Side-chain changes in a minibinder against a GlcG/HbpS family heme-binding protein

The binder covered an exposed β-strand, the helix beside it and the adjoining loops on a GlcG/HbpS family heme-binding protein from Rhodococcus. All structures and effects on binding described here were computed, and none was measured.

Target sequence: MTHPSALPHEERETLTYLASSLELSTDALNTMIRAATDCAAAAGSTVSVHVVDSSAVSVAYIKMHGAHQGSGALAHDKAWTTASFGGRGTEELGDWLATVDQPTRDAILRRPRFTILPGGVPIWDGEVLVGAVGVSGGPGDVDVACARAALRAIGVAENGK

Starting binder sequence (77 residues): SDDEVEAKVTVELPLGNSEATVVVEVDGDAEVEINLKVEIDDVEVDVEVNNKDLDYLFLFDRKDGKVKVTIYIFRRK

Computed backbone of the complex, before any changes:
């Protein structure tokens, strides 16, 4: 009566070679986008908002009517940069770059999408990076506030712990 | 309250180098053609939109070697 399924449930090869990841749900994305654009509207700004997952892959995007043509690409670059460089916001990355030597700073800043413009904010659930939000089109402090409003709306943090 | 959703469109594209153009006519004071270009090189999706007092929300869901793009077209008041 020995049964193979009874033996391997705790030691299946999937536990060694597979891992799970956290993804933002469609409801979370819709909630984040609404909160960010409401924040921009309240501040008298029009913005683009771009959300990427932990692999810096796009999962949501909106350009508010009236946001300038370049804001979409910049919102994407801010989110991509944040997720691709350790889940650190674009302002934090800017602070870090001020501490490195000139050749290193120049090499990093020459990457096509890399940006330290304010408005890229990481999405953390505890110590797990879930993704990032990029906002562009308003003043830098408004862009950051809108990104943070998106996080607050779904109860996630911008710092890993 | 609900934004005024004028249209919802879903398009599926293979991952890799693929493109689609979506034309949507939106009833109202004026007809609007919306031309969208979706590229997934470097897992990035670029979209071109015509601006006619409408907002465009894009959601991207990747499964089984394809990306499903859901497009909401609405008026923000």
């Amino acid at each position: 009566m020995t049964h193979p399924s009874a033996l391997p449930h705790e030691e299946r090869e999937t536990l060694t070679y597979l891992a799970s990841s956290l993804e933002l749900s469609t409801d979370a994305l819709n909630t984040m986008i609404r909160a960010a654009t409401d924040c921009a509207a309240a501040a008298g700004s029009t913005v683009s908002v771009h959300v990427v997952d932990s692999s810096a892959v796009s999962v949501a995007y909106i350009k508010m009517h009236g946001a300038h043509q370049g804001s979409g690409a910049l919102a994407h670059d801010k989110a991509w940069t944040t997720a691709s460089f350790g889940g650190r916001g674009t302002e934090e990355l800017g602070d870090w770059l001020a501490t490195v030597d000139q050749p290193t700073r120049d090499a990093i800043l020459r990457r096509p999408r890399f940006t330290i413009l304010p408005g890229g904010v990481p999405i953390w659930d505890g110590e797990v990076l879930v993704g990032a939000v990029g906002v562009s089109g308003g003043p830098g402090d408004v862009d950051v506030a809108c990104a943070r409003a998106a996080l607050r709306a779904i109860g996630v943090a911008e710092n890993g712990k | 309250s609900d934004d005024e959703v004028e249209a919802k469109v879903t398009v599926e594209l293979p991952l890799g180098n693929s493109e689609a153009t979506v034309v949507v006519e939106v009833d109202g004071d004026a007809e609007v053609e919306i031309n969208l270009k979706v590229e997934i090189d470097d897992v990035e999706v670029d979209v071109e939109v015509n601006n006619k007092d409408l907002d465009y929300l894009f959601l991207f869901d990747r499964k089984d070697g394809k990306v499903k793009v859901t497009i909401y077209i609405f008026r923000r008041k």

In the starting model, the binder's fifth strand paired with the target strand running from V59 to K63. Binder L57 and L59 lay on the side toward the target helix, while binder F58 and F60 met target Y61. Each candidate was compared with the parent, meaning the best design up to that point.

(1) Y56V ranked better and became the parent. Binder Y56, in the fifth strand, had only grazed target Y61, I62 and K63, whereas V56 formed a backbone hydrogen bond with target K63. Valine is β-branched and suits an extended backbone, so it may have helped the two strands pair further along their length.

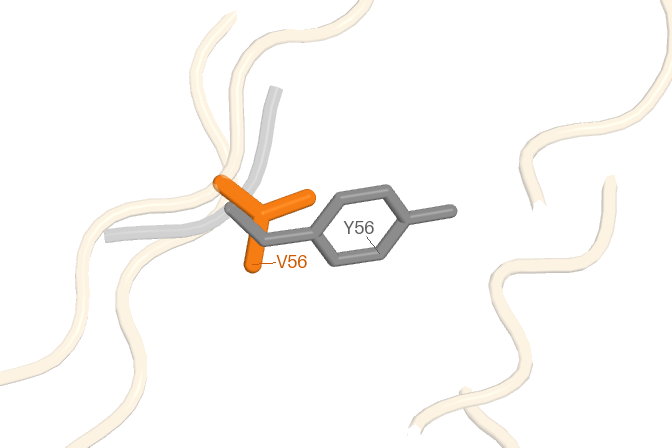
Binder change Y56V, with the old side chain in gray and the new one in orange; target residues, blue in these close-ups, are too distant to appear here. The close-ups each come from a single predicted structure, whose polar contacts are dashed; a bond that most other predictions lack is treated as absent in the text.

(2) F60Q was strongly disfavored by the calculation. In the parent, binder F60 lay across target S58, V59, A60 and Y61 and shared a backbone hydrogen bond with V59. With glutamine, no reliable complex was obtained. A flexible polar amide was probably a poor substitute for the broad nonpolar ring covering this stretch.

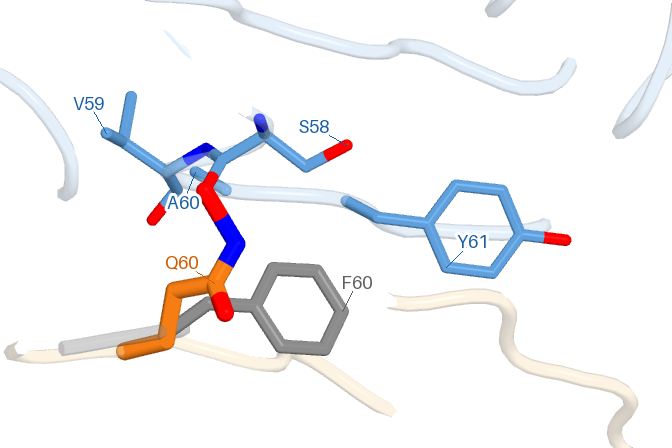
Binder change F60Q with target S58, V59, A60 and Y61.

(3) L57K was predicted to be severely damaging. Binder L57 had rested against I33 of the target helix and I62 of the target strand, and the lysine variant could not be placed with confidence. A charge between two isoleucines would be costly to strip of water, which may explain the result.

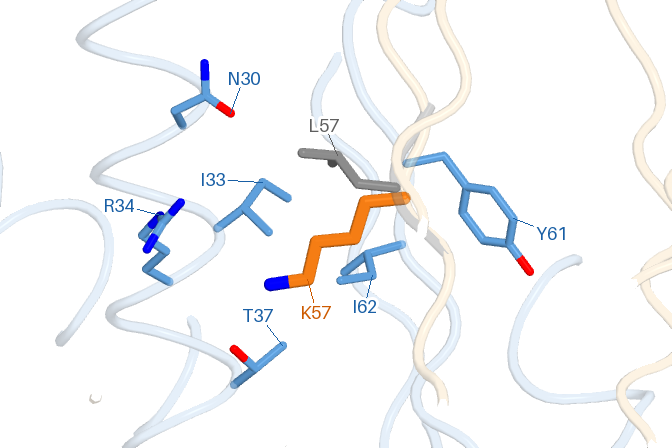
Binder change L57K, overlaid on the parent's pose, with nearby target residues including I33 and I62.

(4) K52R/D55N/F60L/R76H ranked far worse and gave no dependable binding geometry. In the parent, binder K52 and D55 hydrogen-bonded to target H65, and binder R76 formed a hydrogen bond with target T37 and a salt bridge with target D38. The shorter, mostly neutral histidine would be unlikely to keep that bridge, and leucine would cover less surface than binder F60. The loss could not be assigned to any one change.

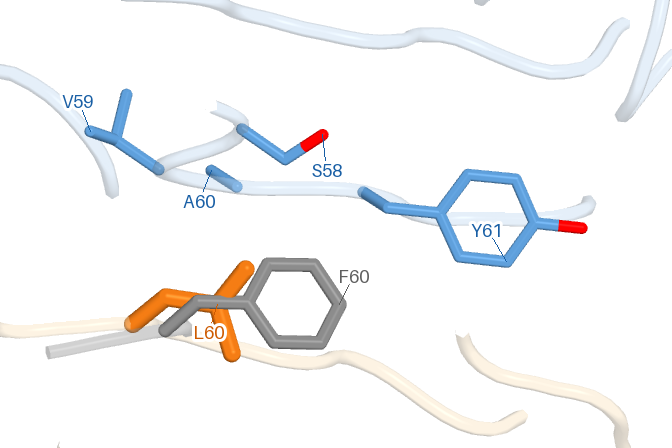
Binder change F60L with target S58, V59, A60 and Y61.

(5) D42T/L57Y/F58Y/L59Y was predicted to bind far more weakly, and its position on the target was unresolved. Threonine removed the charge that had paired binder D42 with target R113. The tyrosines replaced binder L57 (against target I33 and I62), F58 (against target Y61) and L59 (against target L29 and A60). Extra bulk and hydroxyl groups may have fitted poorly on this largely nonpolar surface, although the changes were not separated.

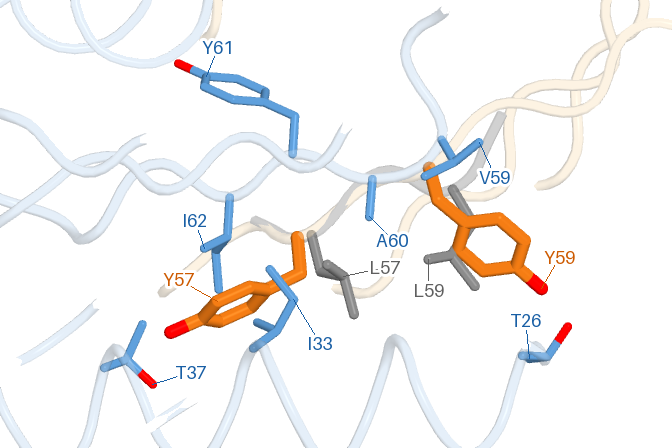
Binder changes L59Y and L57Y, overlaid on the parent's pose, with target residues including T26, I33, A60 and I62.

(6) D3R/D42Y/L57M/R62A ranked worse. Binder position 3 remained at the fringe of target R34, and binder M57 kept the leucine's contacts with target I33 and I62. Binder Y42 traded a salt bridge for packing against target H76 and R113, while binder D41 took over the pairing with R113. Binder A62 lost the arginine's packing on target V57 and its hydrogen bond to the backbone of target S58. That loss was a plausible cause, but it was not tested alone.

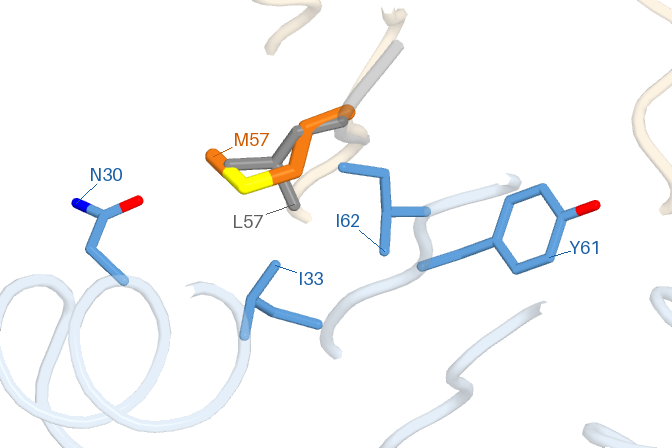
Binder change L57M with target N30, I33, Y61 and I62.

(7) D42E was favored by the calculation and was carried forward. In the binder's fourth strand, D42 had formed a salt bridge with target R113. E42 instead hydrogen-bonded to target S58, including its backbone, and binder D3 came to rest against target R34. The extra methylene presumably let the carboxylate reach a better site without any change in charge.

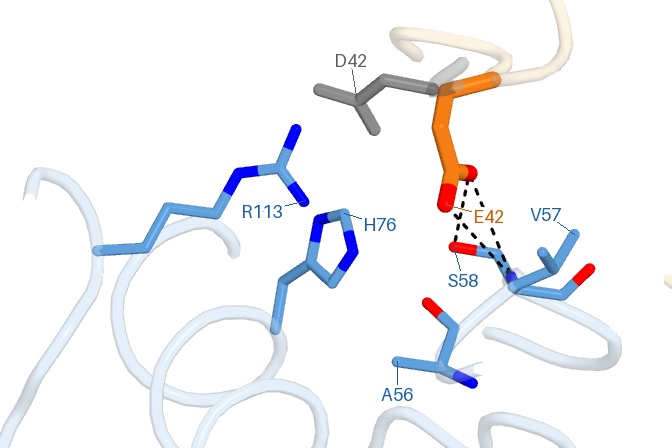
Binder change D42E with target residues including S58, H76 and R113.

(8) L59M was predicted to be tolerated, with no clear gain, so the parent was kept. Binder L59 had contacted target L29 and A60, while M59 contacted L29 and N30 on the target helix. The two side chains are similar in size and nonpolar character, and the new contact apparently offset the lost one.

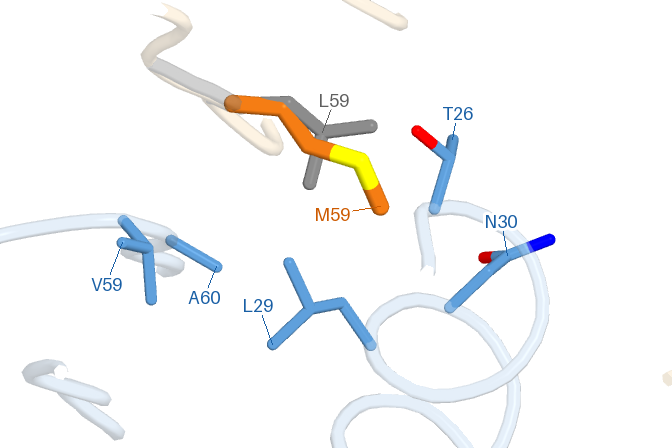
Binder change L59M with target T26, L29, N30, V59 and A60.

(9) E4D/V11P/D53E/L59F ranked about level with the parent and was not adopted. Binder positions 4 and 11 had no steady contact with the target before or after. Binder E53 packed against target H65, which the aspartate had only brushed, and binder F59 added target T26 and N30 to the leucine's contacts. Binder D46 gained a hydrogen bond to target Q69 and binder V56 recovered its bond to target K63, missing in this parent, while binder D3 stopped packing on target R34. There was apparently room for a ring at position 59, but the broader contact brought no net benefit in this combination.

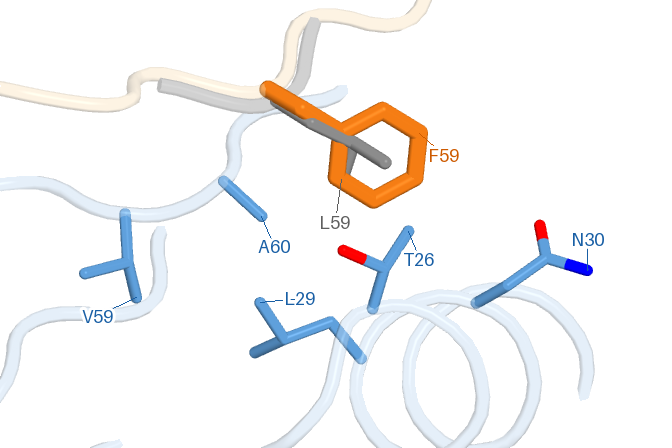
Binder change L59F with target T26, L29, N30, V59 and A60.

(10) K52R was predicted to bind more weakly. Binder K52, in the loop before the fifth strand, had made a backbone hydrogen bond to target H65, which R52 scarcely reached. At the binder's N-terminus, D3 lost its packing and salt bridge with target R34, and S1 gained a hydrogen bond to target D38. Since the charge was conserved, the bulkier guanidinium group may have shifted the loop.

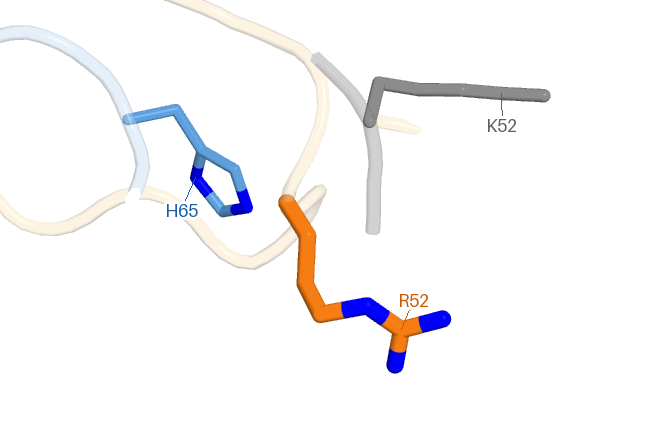
Binder change K52R with target H65.

(11) F58K ranked far worse. Binder K58 retained both the packing and the backbone hydrogen bond that phenylalanine had made with target Y61, so its own contacts did not explain the result. Binder F60, however, lost its packing against target A60 and Y61. A charged neighbor on the same face of the strand may have loosened this nonpolar cluster.

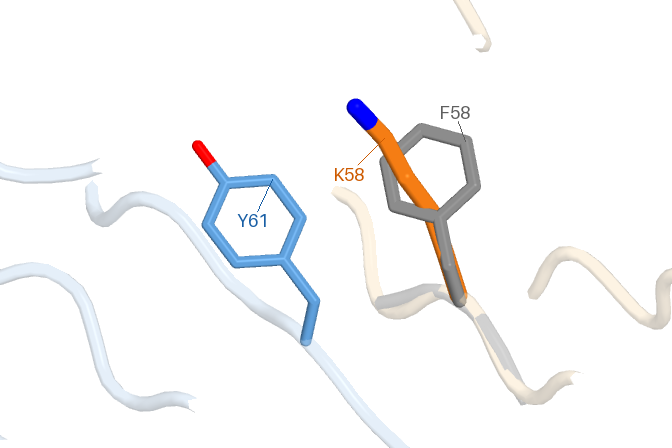
Binder change F58K with target Y61.

(12) D46W/D55P/L59A/F60M was heavily disfavored by the calculation, which found no convincing complex. Binder D46 had been only marginally in contact with target Q69, but binder D55 had packed on target I62 and hydrogen-bonded to the backbone of target H65. Proline could not offer that carboxylate and tends to disrupt strands. Alanine and methionine also removed the leucine and the ring that had covered target L29 and S58 to Y61. Any of these changes could have contributed.

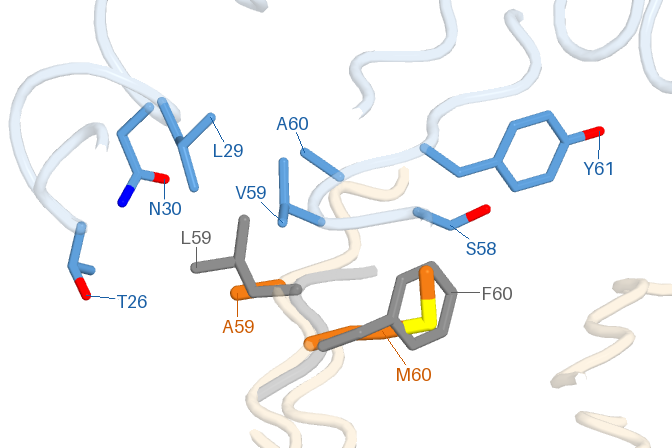
Binder changes F60M and L59A, overlaid on the parent's pose, with target residues including L29 and S58 to Y61.

(13) F60W was predicted to be damaging. Binder W60 kept the phenylalanine's contacts with target S58 to Y61, including the backbone bond to V59, and also reached target H50. The contacts alone did not account for the lower rank. The larger indole may have fitted less comfortably, which, together with F60Q, suggested that both shape and nonpolar character mattered here.

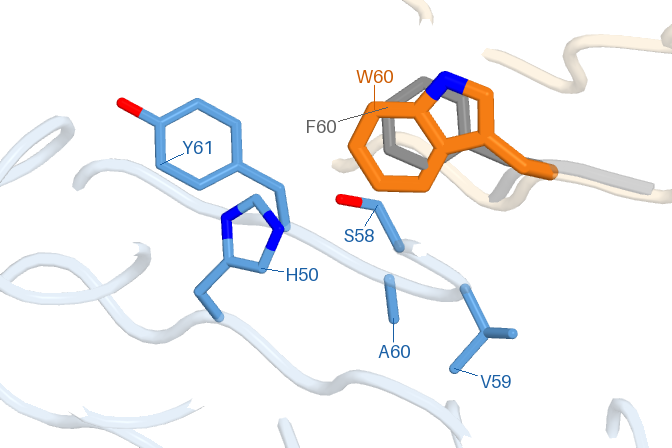
Binder change F60W with target H50, S58, V59, A60 and Y61.

(14) V23T/I40G/D53E/L59M was predicted to be advantageous and became the parent. Binder positions 23, in the second strand, and 40, in a loop, had no steady contact with the target in either design. Binder E53 packed on target H65, binder M59 exchanged target A60 for N30 while keeping L29, and binder V56 regained its backbone bond with target K63. L59M alone had been neutral, and D53E had appeared in a neutral combination. The gain may have needed both, or come indirectly from the other two changes.

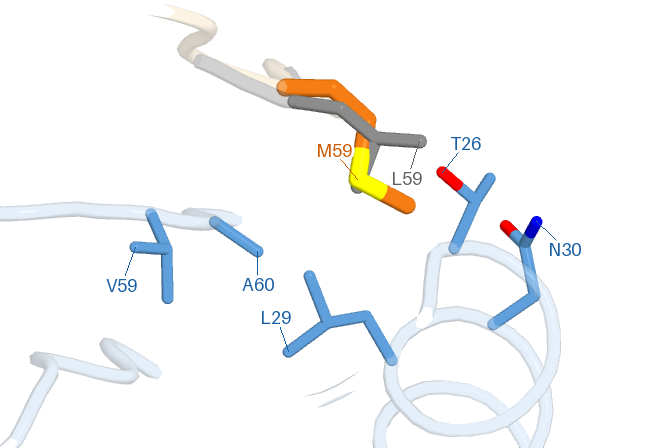
Binder change L59M with target T26, L29, N30, V59 and A60.

(15) D3N/L54Y/L57E/M59S ranked far below the parent and yielded no trustworthy placement. Binder D3 and L54 had made only glancing contact with target R34 and H65, respectively. More suspect were the glutamate, which put a charge where binder L57 had met target I33 and I62, and the small polar serine, which replaced binder M59 against target L29 and N30. Neither was isolated, although the result agreed with that of L57K.

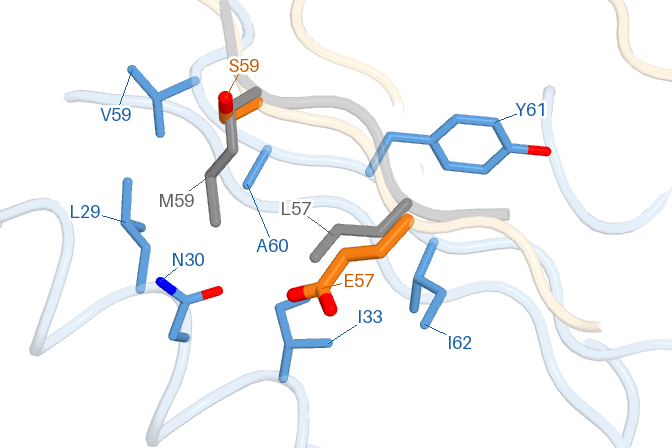
Binder changes M59S and L57E, overlaid on the parent's pose, with target residues including L29, N30, I33 and I62.

(16) D2N/V45W/D55L/L57V was predicted to weaken binding greatly, leaving the arrangement of the complex uncertain. Binder D2 had hardly touched target R34. Tryptophan added considerable bulk where binder V45 had met target Y61. Leucine removed the carboxylate of binder D55, which had lain against target M64 and bonded to the backbone of target H65. Valine at binder position 57 may have been too short to span target I33 and I62, but the individual effects remained unknown.

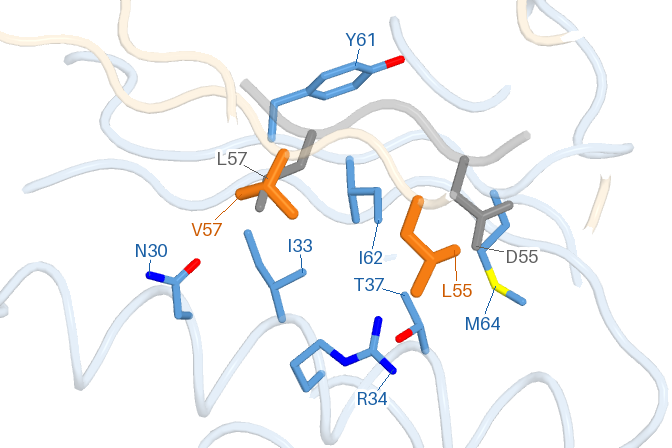
Binder changes L57V and D55L with target residues including I33, I62 and M64.

(17) M59A ranked far worse. Binder M59 had packed against target L29 and N30, whereas A59 only skimmed target V59 and A60. Further along the interface, binder E53 lost its packing on target H65 and binder V56 its backbone bond with target K63. Alanine probably left a gap beside the helix that leucine, methionine or phenylalanine could fill.

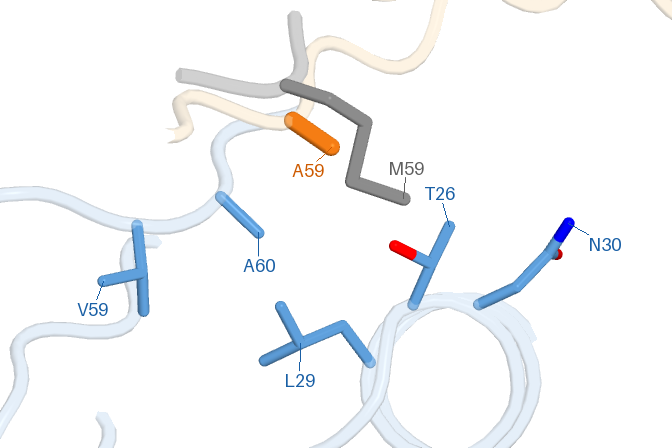
Binder change M59A with target T26, L29, N30, V59 and A60.

(18) F58L was predicted to be tolerated, ranking about the same, and the parent was retained. Binder L58 preserved the packing and backbone bond with target Y61. In the binder's fourth strand, E44 gained a salt bridge with target R113, D46 a hydrogen bond to target Q69, and V47 contact with target Y61, without net benefit. Set beside F58K, this suggested that position 58 needed a nonpolar side chain but not necessarily a ring.

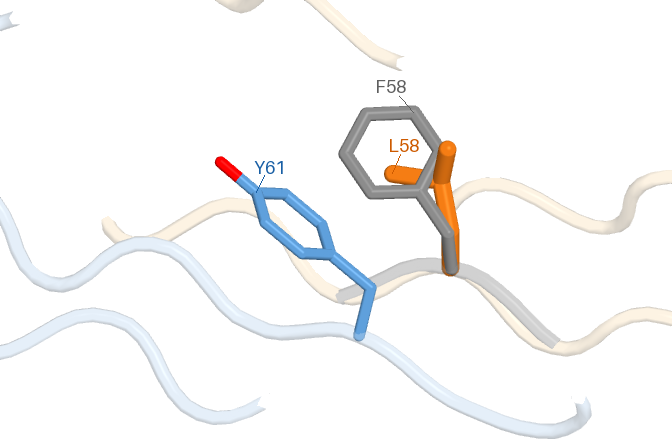
Binder change F58L with target Y61.

The best design was candidate 14, which carried V23T/I40G/D42E/D53E/Y56V/L59M relative to the start. It ranked far better than the starting binder, and its interface was predicted with confidence.

Final binder sequence: SDDEVEAKVTVELPLGNSEATVTVEVDGDAEVEINLKVEGDEVEVDVEVNNKELDVLFMFDRKDGKVKVTIYIFRRK

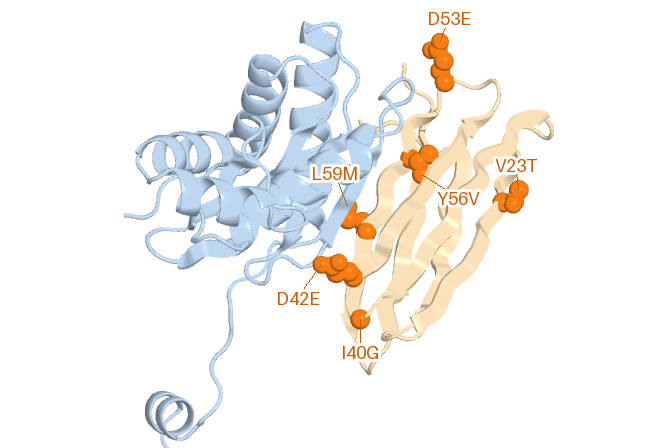
The final complex, with the target in pale blue, the binder in pale orange and the side chains that differ from the start as orange spheres.

Overall, the predictions favored a binder strand whose positions 56, 58 and 60 paired with the backbone of target K63, Y61 and V59, and whose nonpolar side chains covered the surface on both sides. Valine was preferred to tyrosine at binder position 56. Leucine suited position 57, against target I33 and I62, and phenylalanine or leucine suited position 58, against target Y61. Position 59 called for a sizeable nonpolar residue, such as leucine or methionine, against target L29. Phenylalanine was the best residue tried at position 60.

At the edges, the calculation preferred lysine to arginine at binder position 52, near target H65, and glutamate to aspartate at position 42, although the bonds from E42 to target S58 were not among the final model's contacts. Binder V45, E53, D55 and R62 also contacted the target in that model, but none was tested alone. The predictions argued against lysine at binder positions 57 and 58, alanine at 59, and glutamine or tryptophan at 60, and against assuming that added contacts would improve a design.